# Shaping a minibinder for an Asgard SCP2 domain-containing protein

The target is an SCP2 domain-containing protein from the Asgard group.

Target sequence: MAEEEKTHESAMEEEKEWYEEEFPDKWWFQISWIRQKTETEPSGLMLFIDYMLDQAIITPEAVKIASLIPHRLVLIEIVHPKKKLIERLSFMISPTSVTPDIPDTEPDLIIRISYYDIAKFLLGKASFSESFFLGRGEIFGNVLALIDIADILEVAQGKKMDQAKEARPKIWPVGFP

Starting binder: HEKITPEEIKKLFDGVEKIQKGEAAAKYGQSDAIEALKEGIKLARDIKALFEKMGEKQAAQEAQNKIEELQKDLKEVES

Co-folded model of the target and the binder:
């Protein structure tokens, strides 16, 4: 009885997904820049829009880096493990924007990534690339566009501003006007 | 064509970072600029080869363009 209950409880804890502890119920209520304080968890699009309005568009470093990066069109497929839903977003660089649904033209890069990996990154708890290093994300196409996305978003977060003030941003410029 | 692995993605990110450090070293006249640019050229060639193995022709061309930029930078620093 007690031994089985201990084993069952340990097995339950070992079977928990990594995001269940990091993203408890109503986790978005604690995040000041997330505007959707409702019972419904924000979509990936809502997270990106609120994040970009809060940081990315107005930072001089992000604007400078976007001007150095070639035009990139990225399809982001956000897999929500709890809702069994795939949200599709079009992310564009030069100029920087995010819109719902698949793009009208063939993207340079398609990525498939967990909703909670995106949320973890936008909260500043992981680098954008970490999910791909751990094998949780999928990549199809021009992988250099992934680095370009990571650079813009991390500079826009302000976390890299202090580290990068004396060094060049982590970008891959094409170099031809 | 082969799919990129998580290890290759990490090497790509690390390689680009080292290339950018070499570019910065050359721009600011740091004492290690020549060595950093030479390492950056080697890394850019490795990155180009990776994209060729994947069949990513545009990415491979972008890597080739970077190689040429770094070679120009190296020539200027060595002169």
């Amino acid at each position: 009885m007690a031994e089985e209950e201990k084993t069952h409880e340990s097995a339950m804890e070992e079977e928990k997904e990594w995001y269940e502890e990091e993203f408890p119920d109503k986790w978005w209520f604690q995040i000041s820049w997330i505007r959707q304080k409702t019972e419904t968890e924000p979509s990936g699009l809502m997270l990106f829009i609120d994040y970009m309005l809060d940081q990315a568009i107005i930072t001089p470093e992000a604007v400078k880096i976007a001007s150095l990066i070639p035009h990139r069109l990225v399809l982001i497929e956000i897999v929500h493990p709890k809702k069994k839903l795939i949200e599709r977003l079009s992310f564009m660089i030069s100029p920087t924007s995010v819109t719902p649904d698949i793009p009208d033209t063939e993207p340079d890069l398609i990525i498939r990534i967990s909703y909670y990996d995106i949320a973890k990154f936008l909260l500043g708890k992981a680098s954008f690339s970490e999910s791909f290093f751990l094998g949780r994300g999928e990549i199809f196409g021009n992988v250099l566009a992934l680095i370009d996305i990571a650079d813009i978003l991390e500079v826009a977060q302000g976390k890299k501003m202090d580290q990068a003030k004396e060094a060049r941003p982590k970008i891959w410029p094409v170099g031809f006007p | 064509h082969e799919k990129i692995t998580p290890e290759e993605i990490k090497k790509l990110f690390d390689g680009v970072e080292k290339i950018q450090k070499g570019e910065a070293a050359a721009k600011y006249g740091q004492s290690d600029a020549i060595e950093a640019l030479k390492e950056g050229i080697k890394l850019a060639r490795d990155i180009k080869a990776l994209f060729e193995k994947m069949g990513e022709k545009q990415a491979a061309q972008e890597a080739q363009n970077k190689i040429e930029e770094l070679q120009k930078d190296l020539k200027e620093v060595e002169s």

Nothing here was tested in a laboratory: all structures and effects on binding are computed predictions.

## Trial 1

Q: Binder V16, in helix 1, rests against target I147 and W172, while binder Q58, in helix 3, grazes target N142. What do V16N and Q58D do?

A: The pair is predicted to diminish binding, so the starting design remains the parent, the best so far. N16 loses target W172, and D58 makes no lasting contact. A polar amide may suit this hydrophobic patch poorly.

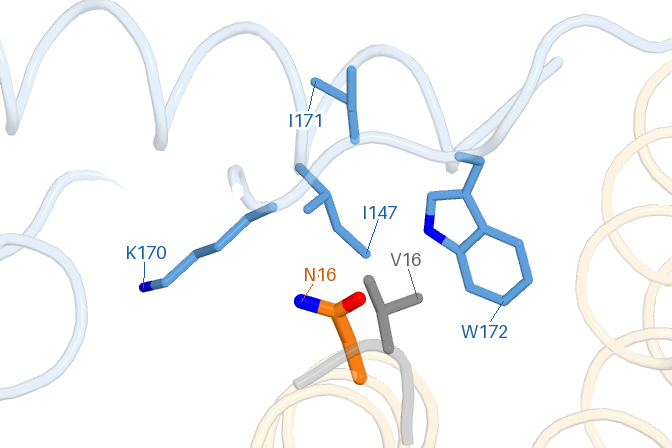
V16N beside target I147 and W172, with the old side chain gray, the new one orange and target residues blue. Each close-up shows one of several predicted models, with close polar atoms joined by dashes; the text goes by what most predictions agree on, which may be fewer bonds.

## Trial 2

Q: Binder Q20, in helix 1, brushes target R168, P169 and I171. What follows from Q20F?

A: It is predicted to diminish binding sharply and is dropped. The binder cannot be placed reliably, perhaps because a rigid ring crowds this partly charged surface.

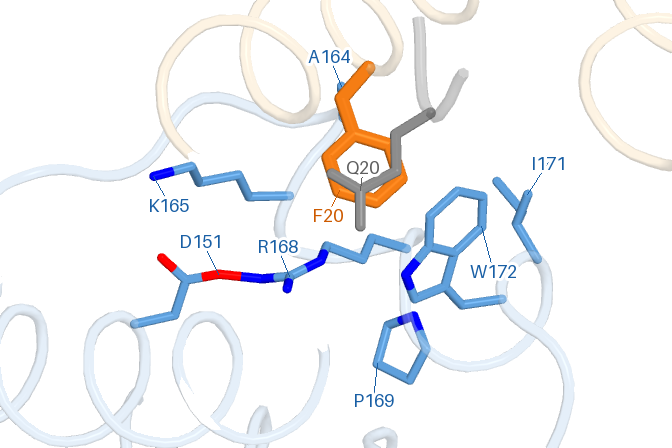
Q20F with target R168, P169 and I171.

## Trial 3

Q: Neither binder E2, in the opening loop, nor E69, in helix 3, holds a lasting contact. How do E2K and E69R fare?

A: Together they are predicted to boost binding, giving a new parent. K2 skims target I139, F140 and G141, and R69 skims target P169 and K170. Binder H1 gains target F140, G141 and a hydrogen bond to the P107 backbone, though two hydrophobic contacts elsewhere disappear. Positive charge may complement this acidic target.

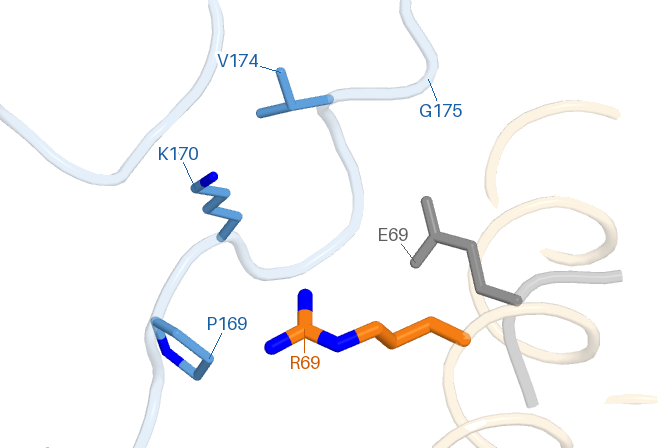
E69R near target P169 and K170.

## Trial 4

Q: Binder Q20 grazes target D151, A164, K165 and R168. Binder A24 and K27 meet target A164 and A167, and binder Q30 brushes target Q163. What about Q20M, A24P, K27R and Q30R?

A: The set is predicted to diminish binding greatly, with no dependable placement, and the parent stays. Proline may distort helix 1, though its effect is not isolated.

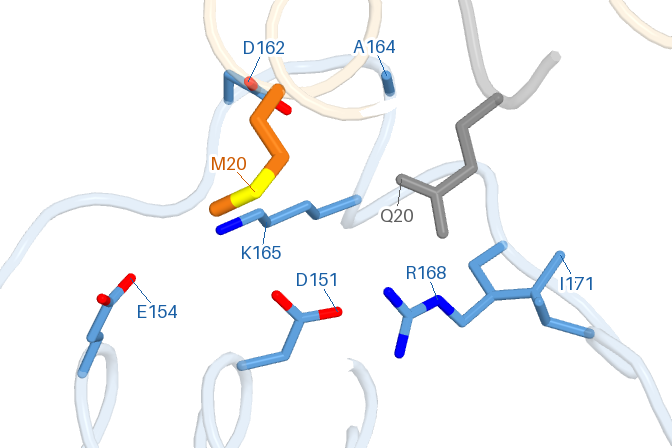
Q20M, overlaid on the parent's pose, near target D151, A164, K165 and R168.

## Trial 5

Q: Binder E23, in helix 1, has no persistent partner on the target. What does E23Y change?

A: This substitution is predicted to diminish binding steeply and is discarded. The binder's position becomes uncertain, for reasons the contacts do not reveal.

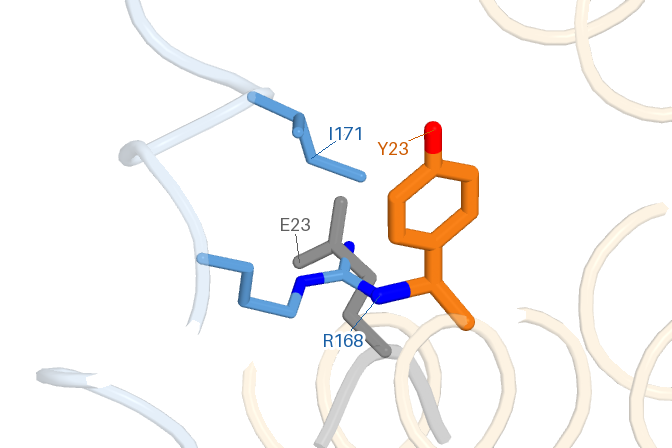
E23Y near target R168 and I171.

## Trial 6

Q: Binder K3 forms a salt bridge with target E138, and binder F13 lies against target S129, F133, L146 and I147. Binder F51, in helix 2, touches target L144, and binder R69 skims target P169 and K170. What comes of K3R, F13W, F51Y and R69K?

A: They are predicted to diminish binding, so none is kept. R3 preserves the bridge, W13 adds target A150, and K69 meets target I171. Y51 trades target L144 for a hydrogen bond to the V143 backbone. The larger rings may fit less comfortably, but the contacts identify no clear cause.

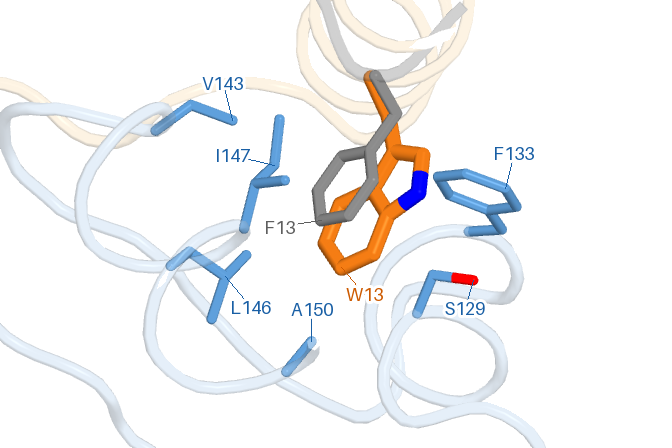
F13W among target S129, F133, L146, I147 and A150.

## Trial 7

Q: Binder K2, P6, Q58 and A63 make only glancing contacts, including target F140, F133, D108 and W172, respectively. What happens with K2A, P6A, Q58S and A63V?

A: The combination is predicted to diminish binding markedly and is set aside. A2 gains a backbone hydrogen bond with target G141 and V63 brushes target L144 and W172, but A6 and S58 lose touch. Proline's rigidity at the start of helix 1 may be missed.

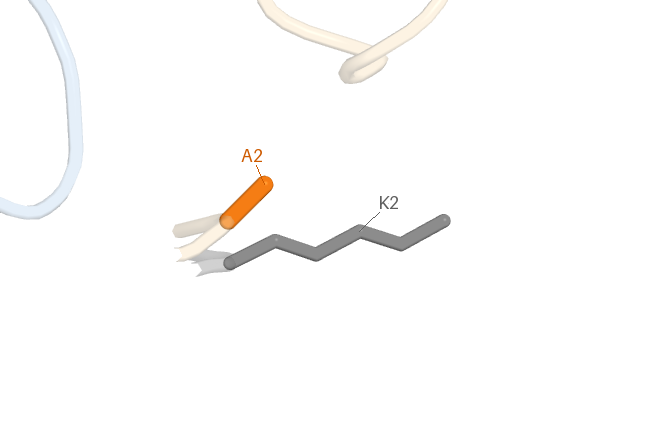
K2A, with no target residue near enough to show.

## Trial 8

Q: Binder E56, in the loop between helices 2 and 3, rests on target G141. What is the effect of E56L?

A: Alone, it is predicted to diminish binding sharply, so E56 stays. Leucine still reaches target G141, and binder F51 regains target V143, but binder H1 loses target G141 and P107. Glutamate may help arrange these neighbouring loops.

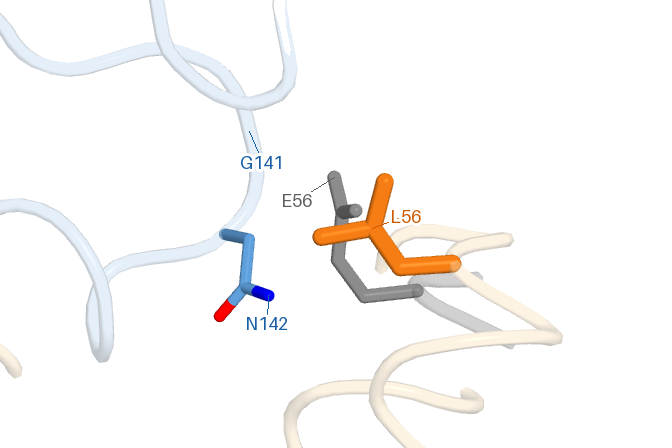
E56L beside target G141 and N142.

## Trial 9

Q: Binder K3 pairs with target E138, and binder A24 sits against target A164. Binder P6 and A63 graze target F133 and W172, respectively. How do K3M, P6R, A24L and A63D fare?

A: The four are predicted to diminish binding greatly and are dropped. No trustworthy arrangement emerges. Methionine cannot form the salt bridge, and leucine may crowd target A164.

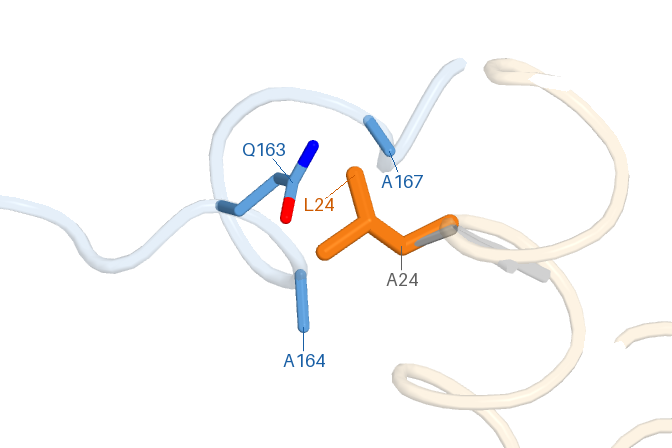
A24L, overlaid on the parent's pose, near target Q163, A164 and A167.

## Trial 10

Q: Binder K27 touches target A167, and binder K66, in helix 3, touches target W172. What do K27R and K66L bring?

A: Predicted binding is essentially unchanged, and the parent stands. R27 keeps target A167, while L66 shifts to target I171, plausibly exchanging one nonpolar contact for another.

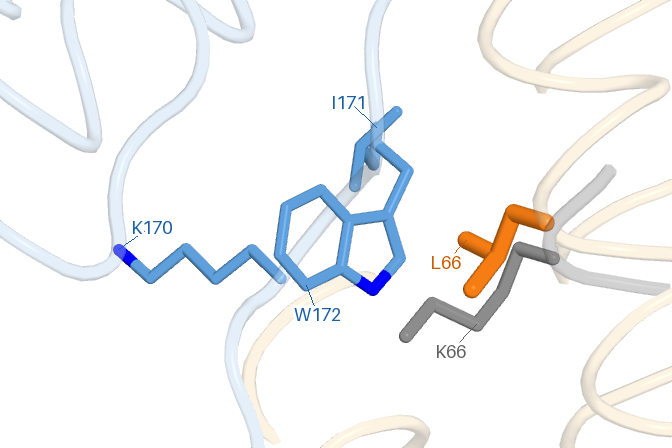
K66L near target K170, I171 and W172.

## Trial 11

Q: Binder I4, in the opening loop, makes a backbone hydrogen bond with target I139 and nestles against I139 and V143. What does I4W do?

A: It is predicted to boost binding greatly, and this variant becomes the parent. W4 keeps those contacts, adds target F140 and hydrogen-bonds to the G141 backbone. Tryptophan probably suits this strand edge because it offers both a broad nonpolar face and an NH donor. Farther away, binder E23 gains a salt bridge with target R168, though binder R69 approaches that same positive charge.

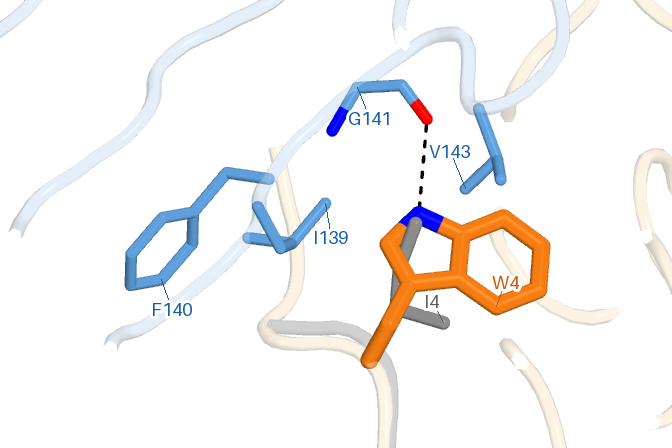
I4W with target I139, F140, G141 and V143.

## Trial 12

Q: Binder K3 lies along target F140 and pairs with E138, while binder E56 meets target G141. What follows from K3M and E56R?

A: The pair is predicted to diminish binding steeply and is discarded. The binder has no reliable placement. Losing the salt bridge or reversing the loop's charge could each be responsible.

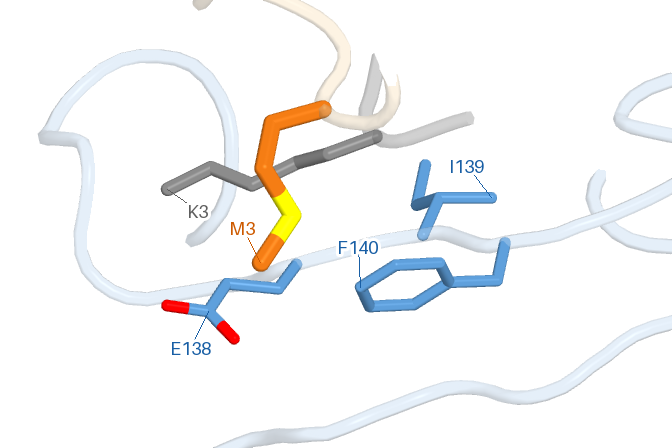
K3M beside target E138, I139 and F140.

## Trial 13

Q: Binder L12 touches target V143, and binder Q20 grazes target A164, K165 and I171. Binder E23 pairs with target R168, and binder N65 brushes target F176. What about L12S, Q20D, E23Y and N65L?

A: Collectively they are predicted to boost binding, and all four enter the parent. S12 keeps target V143, D20 takes over the bridge to target R168, Y23 lies against target P169, and L65 meets target W172 and F176. Binder V16 and I19 lose target W172.

E23Y fared badly alone in trial 5. It may be tolerated now because D20 supplies the nearby negative charge, though other positions differ too.

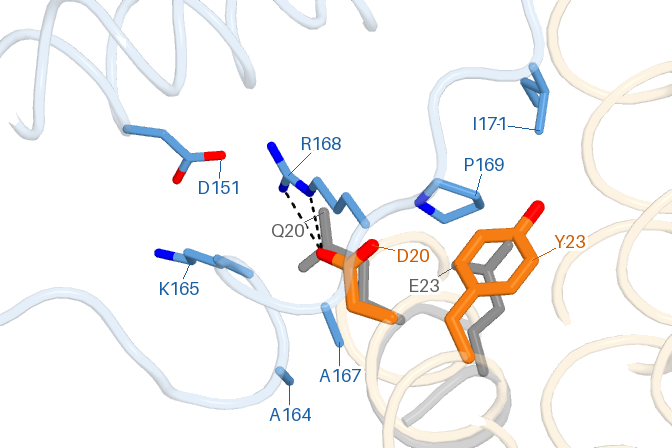
Q20D and E23Y near target A164, R168 and P169.

## Trial 14

Q: Binder D20 pairs with target R168, and binder K27 touches target A167. Binder A59 skims target N142 and L144, and binder R69 meets target P169 and I171. What comes of D20Q, K27R, A59L and R69W?

A: These are predicted to diminish binding sharply, so the parent stays. The complex becomes uncertain. Removing the charge that pairs with target R168 is one plausible cause, and added bulk in helix 3 is another.

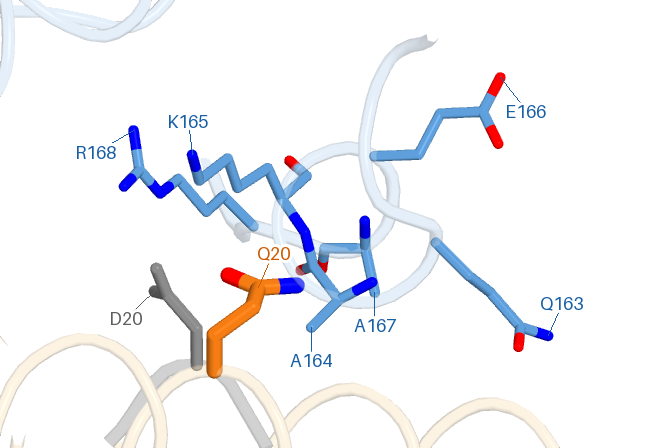
D20Q, overlaid on the parent's pose, near target A164, K165 and R168.

## Trial 15

Q: Binder K10 and F13 share target F133, and F13 also reaches target S129, L146, I147 and A150. How do K10D and F13Y fare?

A: Both are dropped, as together they are predicted to diminish binding greatly, leaving no dependable placement. Aspartate lacks lysine's long nonpolar stem, and tyrosine may bury a hydroxyl among hydrophobic residues.

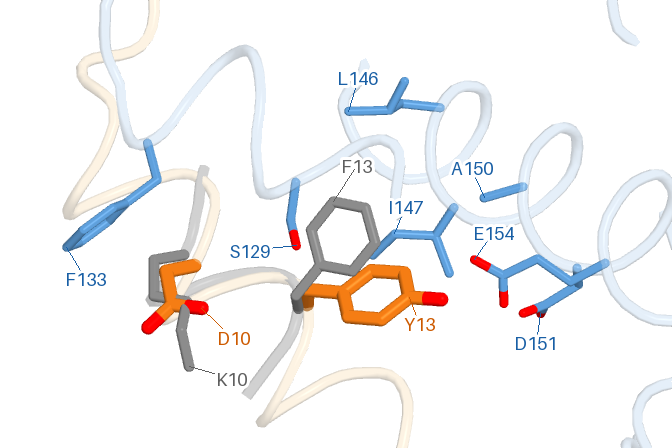
F13Y and K10D near target F133, L146, I147 and A150.

## Trial 16

Q: Binder Y28, in helix 1, rests against target Q163 and A167, and binder E56 against target G141. What do Y28K and E56N do?

A: They are predicted to diminish binding markedly and are not kept. K28 loses contact, and N56 only grazes target G141 and N142. Binder E62 and L65 lose target W172, while new contacts form at target N142 and L144, suggesting that helix 3 shifts.

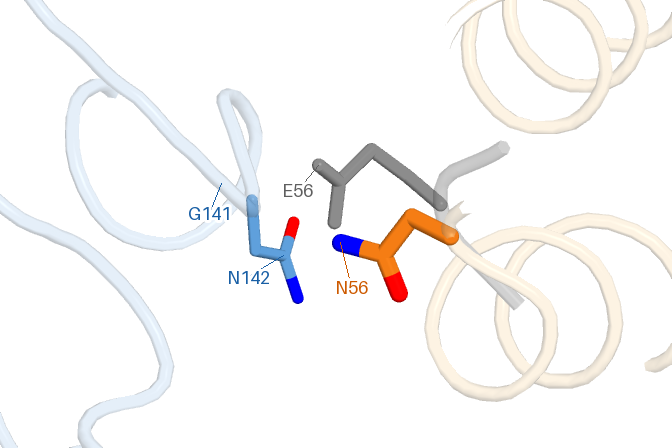
E56N beside target G141 and N142.

## Trial 17

Q: Binder K2 lightly touches target I139, F140 and G141. What does K2Q change?

A: Predicted binding holds about level, and the parent is retained. Glutamine makes the same light contacts, so positive charge here seems dispensable.

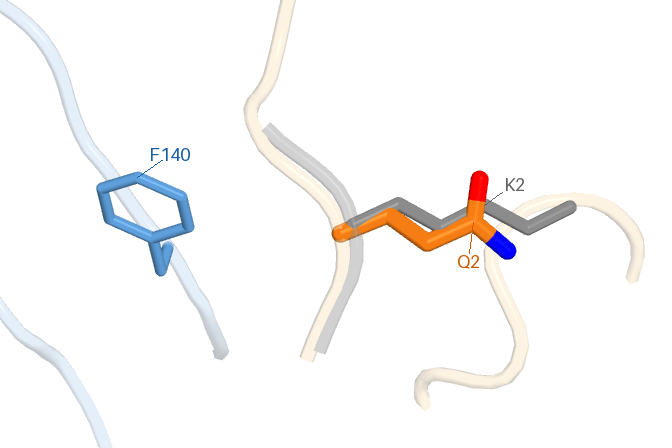
K2Q near target F140.

## What this target wants

The best design comes from trial 13 and carries E2K, I4W, L12S, Q20D, E23Y, N65L and E69R. It is predicted to bind far better than the start, with a confidently modelled interface.

Final binder: HKKWTPEEIKKSFDGVEKIDKGYAAAKYGQSDAIEALKEGIKLARDIKALFEKMGEKQAAQEAQLKIERLQKDLKEVES

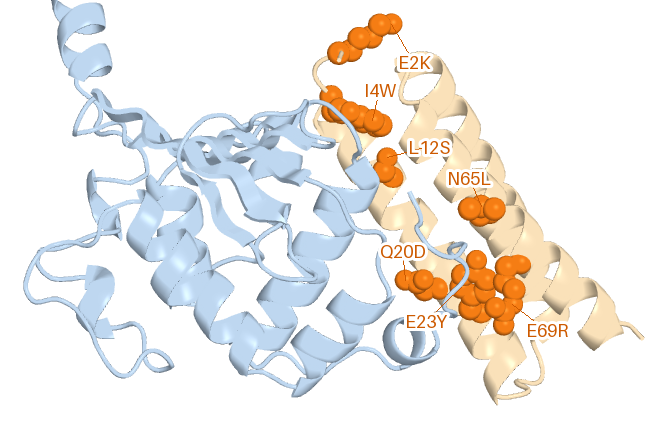
The final complex, with the target pale blue, the binder pale orange and side chains that differ from the start as orange spheres.

The predictions most clearly favor tryptophan at binder position 4, along target I139 to V143. They also favor retaining binder I9, F13, V16 and F51 against the hydrophobic surface spanning target F133, V143, L144 and I147. Binder L65 covers target W172 and F176, and binder Y23 and Y28 add aromatic contacts, though these gains are not isolated.

Around this core, the favored design has three salt bridges: binder K3 to target E138, binder D20 to target R168, and binder E62 to target R72. Binder E56 is best retained, since every variant replacing it fares far worse.

The predictions disfavor phenylalanine at binder position 20 and, less certainly, tyrosine at 23 without an acidic neighbour. Replacing binder P6, F13, V16 or A24 also looks risky, although those substitutions appear only in combinations.